Biochemist: How does a small helical protein grip a surface where greasy side chains lie among charges and backbone groups that water already satisfies? That is the problem for this 94-residue minibinder, whose target is a Pseudomonadota protein annotated as required for attachment to host cells.

Target: MSNMIWVVVANRVTARIFATESPLGAIEEIETLLHPESRVREQSLVTDRSGRTERSSAGRQQSDPDTTHHERETSLFAAQVATTLGQARHAGRYGTLVLAAPPAFLGALRKALDAQTRSLVTLELDKDLVLLDVRALRTHFPERLVRAQV

Starting binder: QFLDAFKLNAEEYFKDSPEGPEQVLYVEAMARLVENGASPDVFRRLLEQARGSLSAKSMEAMLRFLRENLSGAFENEERRREYEKVIEEVEEEQ

The two are predicted to dock like this:
Amino acid sequence: MSNMIWVVVANRVTARIFATESPLGAIEEIETLLHPESRVREQSLVTDRSGRTERSSAGRQQSDPDTTHHERETSLFAAQVATTLGQARHAGRYGTLVLAAPPAFLGALRKALDAQTRSLVTLELDKDLVLLDVRALRTHFPERLVRAQV
Amino acid sequence: QFLDAFKLNAEEYFKDSPEGPEQVLYVEAMARLVENGASPDVFRRLLEQARGSLSAKSMEAMLRFLRENLSGAFENEERRREYEKVIEEVEEEQ
């Protein structure tokens, strides 16, 4: 089992991945994943059609198109992040996983993670820390990232 | 701080670009990587991700913006040259 601890700080647009071998030490950013589509709306395509008849969209009768797009893109990005973490787990690149994300994204990420990867998660924070520099970000986590075990 | 000014410059530079919001998102993330002392390999992988997402025209403009605007983020000349080399290599692959 790897001694590496991975800290994933994410929201629906950005996932920043940090690593350290030391539960008490500084963390180093090793990967950044972006999903710009979560920010971009389908409004141009929907706007072109919404001026006509909405019969072609009858199956979407009570949903706001922007809300449905938002939810779909969130799920897609959570799946992408989960795939990245699962592949890294298979490769033995970490043995402990720490997550920080807003509640909705954390929920989406948990649903997308496979059971083996979920079992390595030892800490979750309901916080969007994506825009913080690494020093400020580190202060939001406990002094010891993982408990010493006997 | 550097990142706040950098973001404002990017927003102005790309304000009329069809993929402007995406370009700004990528260059902000790249500037943050530099500020956090990330390795050139992490920076390169983010550039490759952008190349897979942006049109060729938008990618070229983003690389030009980075070359012109990222040099101020570096504490020393050796690190600046490492990142500039990555940008040049990605440009040559365009």

Structural biologist: Every structure and outcome here is computed, and none is measured. At the start, the binder's second helix lays Leu25, Tyr26 and Ala29 against target Leu34, while its Asn36 hydrogen-bonds to target Glu29. From the third helix, Arg45 and Gln49 hydrogen-bond to the backbone of a target strand, and Arg45 forms a salt bridge with target Glu31.

Biochemist: What happens with L46A and S53L, both in the third helix?

Structural biologist: The pair is predicted to bind far more weakly, with no reliable docking. Binder Leu46 rests on target Leu34 in the parent sequence, whereas Ser53 has no stable contact. Alanine may leave a hydrophobic gap, but this round cannot separate the substitutions.

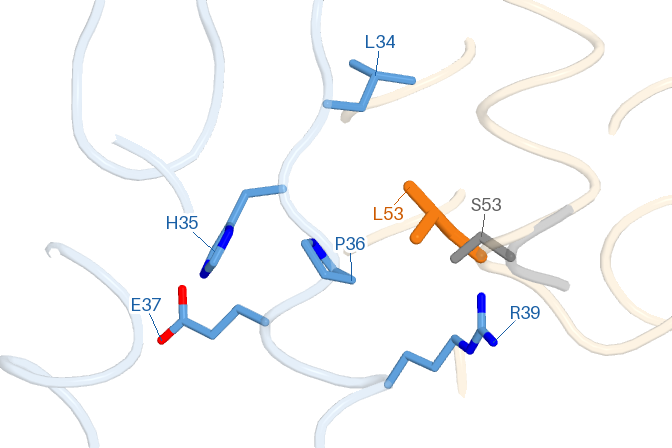
S53L near target Leu34, His35, Pro36, Glu37 and Arg39, with the old side chain gray, the new one orange and target residues blue. These views use one predicted model apiece and draw its polar contacts as dashes; the description keeps to bonds found in a majority of the models.

Biochemist: And Q1S with E28S?

Structural biologist: That variant ranks far lower, and its placement is uncertain. Neither binder Gln1, at the terminus, nor Glu28, in the second helix, steadily touches the target, so contacts don't explain it.

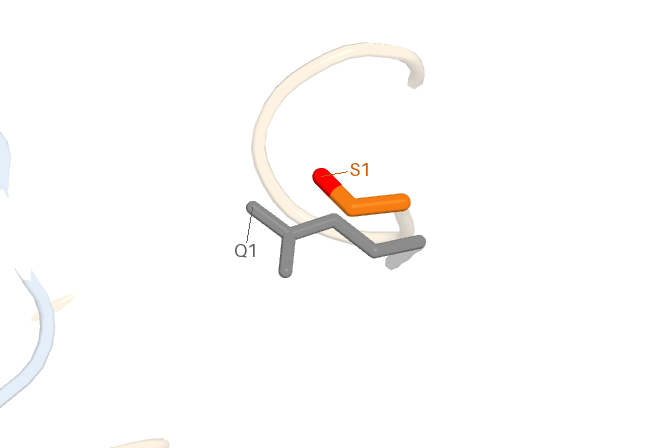
Q1S, with no target residue close enough to draw.

Biochemist: What about R32M and V42K?

Structural biologist: Together they are predicted to be strongly deleterious, leaving no convincing complex. Methionine removes the like-charge pairing of binder Arg32 with target Arg16. Lysine, however, puts a charge where binder Val42 fits against target Ile30 and Glu31. Either could be responsible.

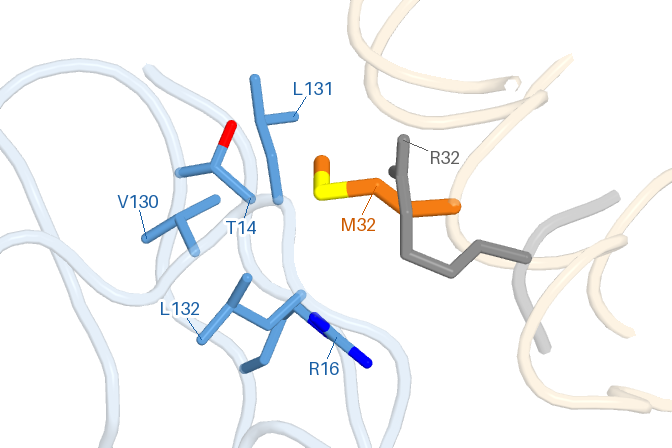
R32M beside target Thr14, Arg16, Val130, Leu131 and Leu132.

Biochemist: Suppose S53L comes with N76S.

Structural biologist: This ranks higher and becomes the parent sequence. Binder Leu53 reaches target Pro36, which serine does not, while loop position 76 stays off the target with either residue. Covering the nonpolar proline ring is a plausible benefit, though N76S may contribute.

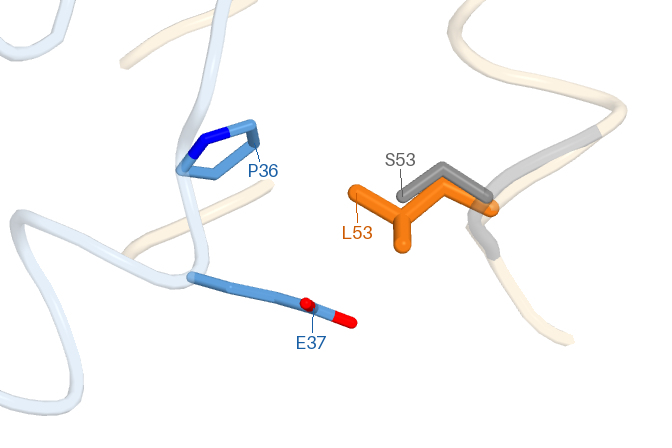
S53L beside target Pro36 and Glu37.

Biochemist: How does that parent take L46A with M59L?

Structural biologist: It is predicted to bind far worse, with no dependable pose. Binder Leu46 covers target Thr32 and Leu34, while Met59, in the fourth helix, has no regular contact. Both variants containing Ala46 drop sharply, which suggests that leucine's bulk matters, although L46A never appears alone.

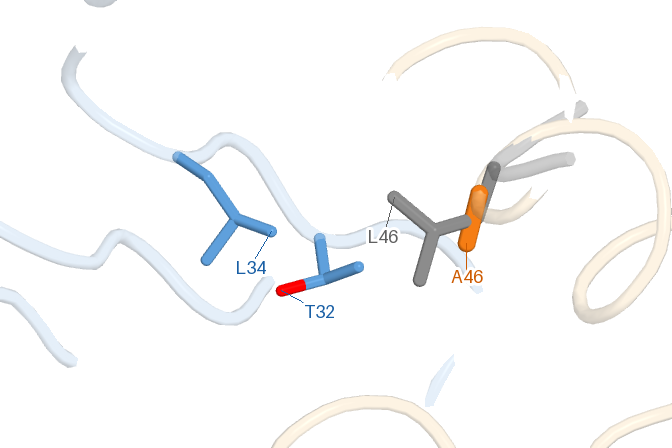
L46A facing target Thr32 and Leu34.

Biochemist: What do Y26V and E91D do?

Structural biologist: They rank much lower. Binder Val26 still touches target Leu34, as tyrosine does, and position 91 in the fifth helix remains off the interface. Elsewhere, binder Val42 loses its contact with target Glu31. Replacing a broad ring with a short, branched side chain may shift how the helices sit, but that is an inference from a double substitution.

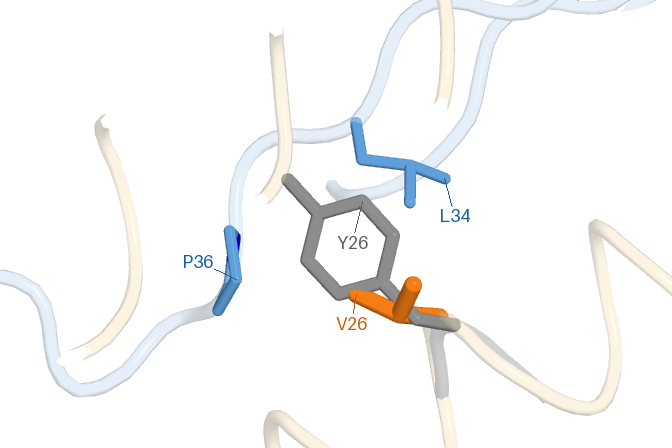
Y26V near target Leu34 and Pro36.

Biochemist: And E28S with M30L, both in the second helix?

Structural biologist: The prediction is weaker binding, so the parent sequence stays. Neither binder position holds a target contact before or after. Serine favors a helix less than glutamate does, which could matter, but the interface offers no explanation.

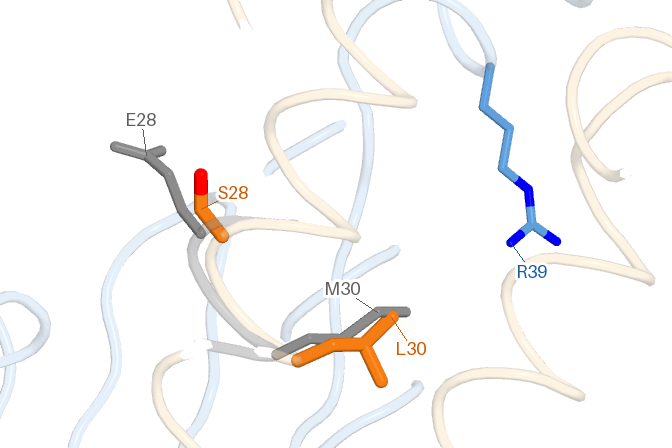
E28S and M30L, with target Arg39.

Biochemist: What does V42F do by itself?

Structural biologist: It is predicted to be highly deleterious, and the binder finds no clear position. Binder Val42 sits against target Ile30 and Glu31. Phenylalanine keeps the hydrophobic character but is much larger, so space is probably limited. Crowding could apply to the earlier lysine too.

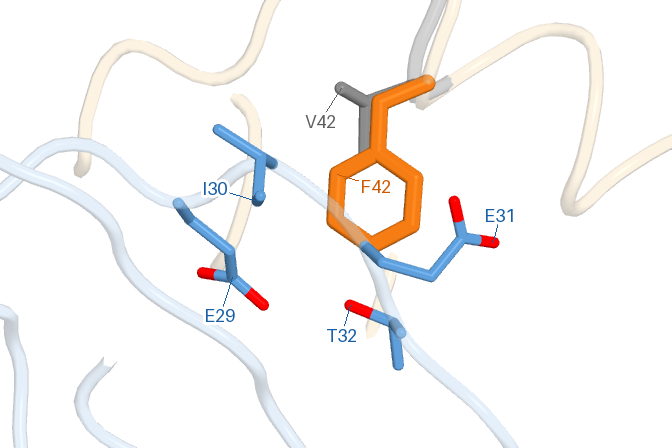
V42F overlaid on the parent's pose, beside target Glu29, Ile30, Glu31 and Thr32.

Biochemist: What about L25D?

Structural biologist: The aspartate variant ranks far lower and has no trustworthy pose. Binder Leu25 lies across target Leu34 and Pro36. A short carboxylate would cover those nonpolar groups poorly and pay a price for shedding water.

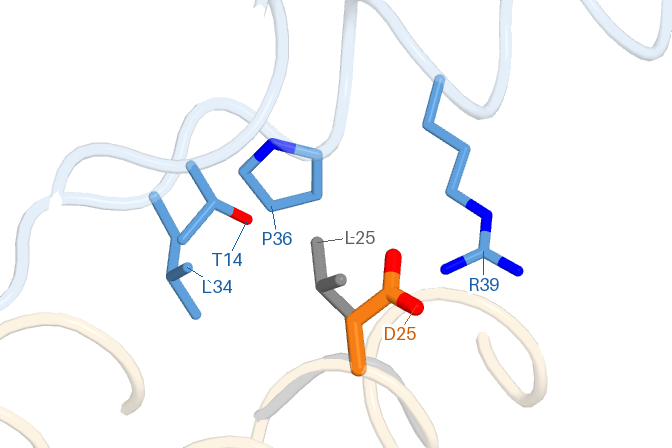
L25D overlaid on the parent's pose, near target Thr14, Leu34, Pro36 and Arg39.

Biochemist: And L25I at the same position?

Structural biologist: Predicted binding is again far weaker, with the docking unresolved. Isoleucine matches leucine in size and greasiness, but branches nearer the backbone and suits a helix less well. The fit against target Leu34 and Pro36 therefore seems to depend on shape as well as hydrophobicity.

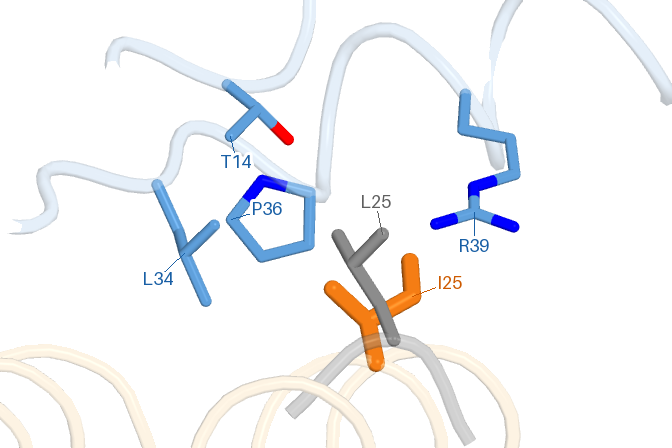
L25I near target Thr14, Leu34, Pro36 and Arg39.

Biochemist: How do A29G and R32Q fare?

Structural biologist: They are predicted to bind much worse. Glycine removes the methyl group that binder Ala29 places on target Leu34, so that contact disappears, and it may also loosen the helix. Binder Gln32 escapes the like charge of target Arg16, but only grazes it, along with Glu29 and the loop from Val130 to Leu132. Any electrostatic relief is apparently outweighed, though the individual effects are unknown.

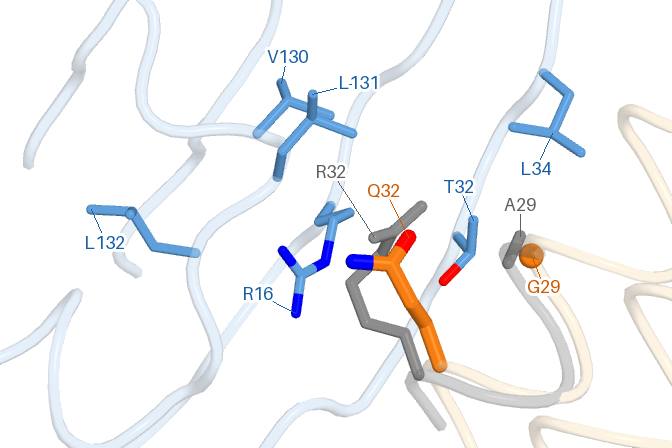
R32Q and A29G with target Arg16, Thr32, Leu34, Val130, Leu131 and Leu132.

Biochemist: What does L25K give?

Structural biologist: It ranks far below the parent sequence, without a credible bound arrangement. Lysine has a hydrocarbon stem, but it is flexible and ends in a charge. Given the aspartate and isoleucine results, I infer that target Leu34 and Pro36 favor leucine's particular nonpolar shape.

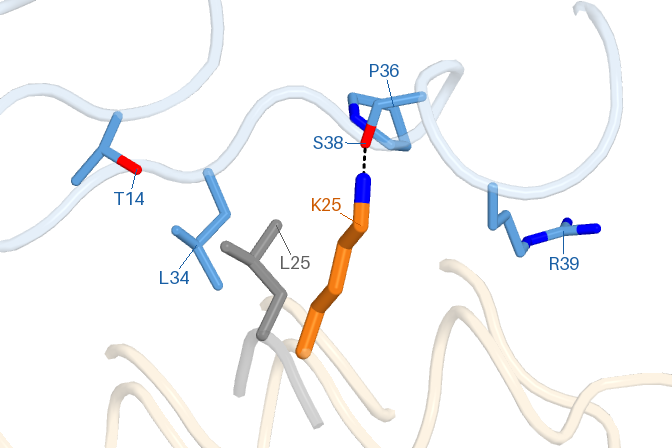
L25K near target Thr14, Leu34, Pro36, Ser38 and Arg39.

Biochemist: And N36L?

Structural biologist: This substitution is predicted to be strongly deleterious, and no pose is well defined. Binder Asn36 hydrogen-bonds to target Glu29 while touching Val134. Leucine might suit the valine, but it cannot donate that bond and would probably leave the carboxylate beside a greasy neighbor.

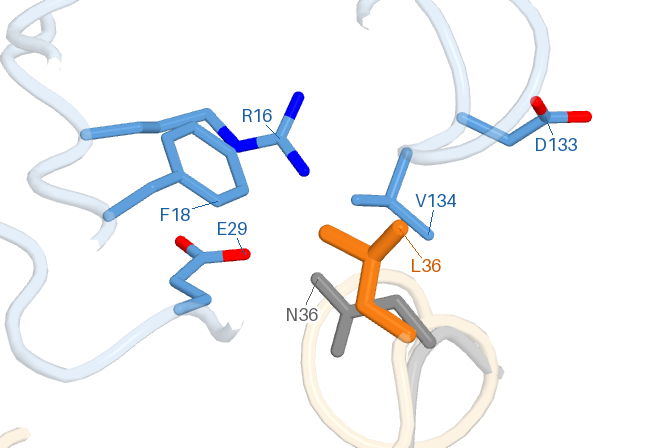
N36L overlaid on the parent's pose, among target Arg16, Phe18, Glu29, Asp133 and Val134.

Biochemist: What about Q1S with E22A?

Structural biologist: This pair is predicted to bind more tightly, and both are carried forward. Binder Ser1 makes no lasting contact, while Ala22 rests on target Pro36, as glutamate does before the change. Alanine favors helices and removes a charge from beside a nonpolar ring. That is a reasonable explanation, but E22A isn't isolated.

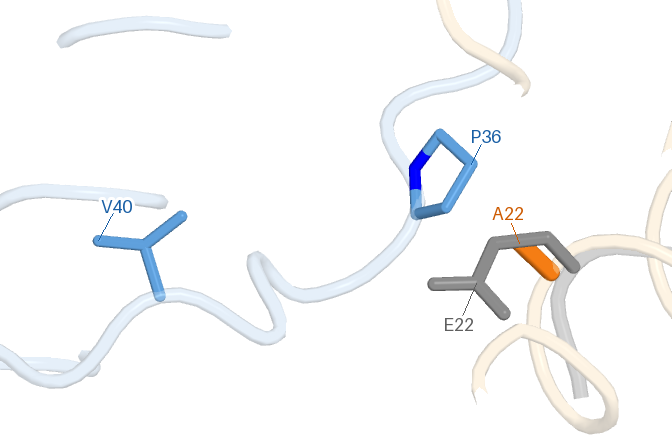
E22A near target Pro36 and Val40.

Biochemist: How does L46Y compare with this parent?

Structural biologist: It ranks much lower, and the complex becomes uncertain. Binder Leu46 fits over target Thr32 and Leu34, where tyrosine's rigid ring and hydroxyl may be hard to accommodate. Taken with the alanine variants, this points to a space suited to a medium aliphatic side chain.

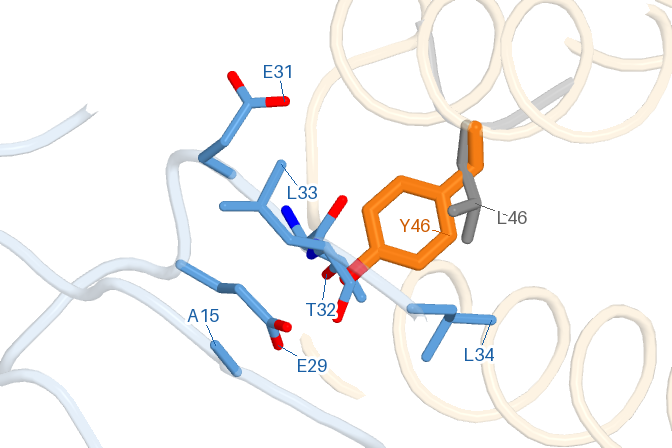
L46Y overlaid on the parent's pose, near target Ala15, Glu29, Glu31, Thr32, Leu33 and Leu34.

Biochemist: And M30L alone?

Structural biologist: It is predicted to be beneficial and joins the parent sequence. Neither methionine nor leucine at binder position 30 has a steady target contact, so any advantage is presumably indirect, perhaps through the binder's own packing. This casts suspicion on E28S in their earlier pairing, although the parent has changed since then.

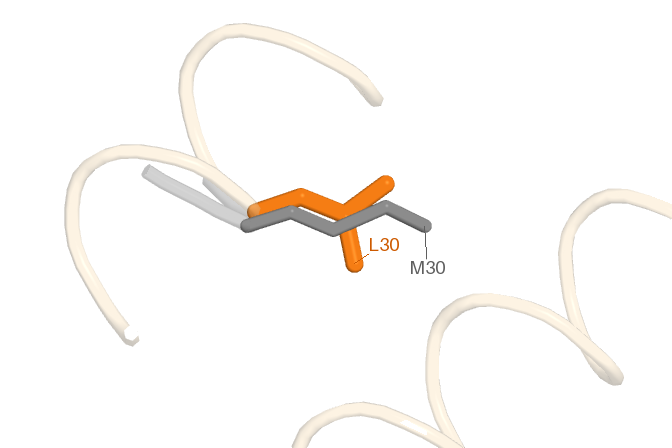
M30L, with no target residue near enough to show.

Biochemist: Which design comes out best overall?

Structural biologist: The one carrying Q1S, E22A, M30L, S53L and N76S. It ranks far higher than the start, and its interface is confidently predicted.

Final binder: SFLDAFKLNAEEYFKDSPEGPAQVLYVEALARLVENGASPDVFRRLLEQARGLLSAKSMEAMLRFLRENLSGAFESEERRREYEKVIEEVEEEQ

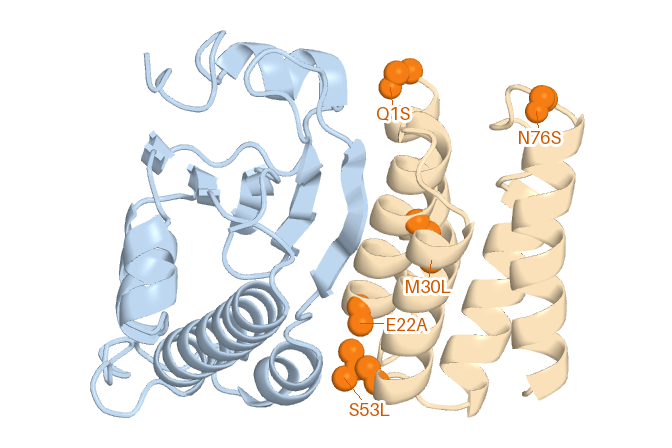
The whole final complex, with the target pale blue, the binder pale orange and side chains that differ from the start as orange spheres.

Biochemist: So what does this target want from a binder?

Structural biologist: The predictions favor close nonpolar cover over target Leu34 and Pro36. Binder Leu25 and Tyr26 touch both, Ala29 and Leu46 meet Leu34, and Ala22 and Leu53 meet Pro36. The evidence is clearest for leucine at 25 and 46, and for compact valine at 42, against target Ile30 and Glu31. Support for the residues at 22, 26, 29 and 53 comes from paired substitutions.

Around that patch, the models favor keeping binder Asn36 as a hydrogen-bond donor to target Glu29. Binder Arg45 and Gln49 also hold the strand's backbone, with Arg45 pairing with target Glu31, though neither is varied. Binder Arg32 lies against target Arg16 and Leu131 in the final model, and neither variant that removes its charge ranks higher.

The predictions argue against a charge or a branch near the backbone at binder position 25, aromatic bulk at 42 or 46, and a greasy replacement for Asn36. They favor keeping the existing snug fits and, more tentatively, adding nonpolar contact around target Pro36.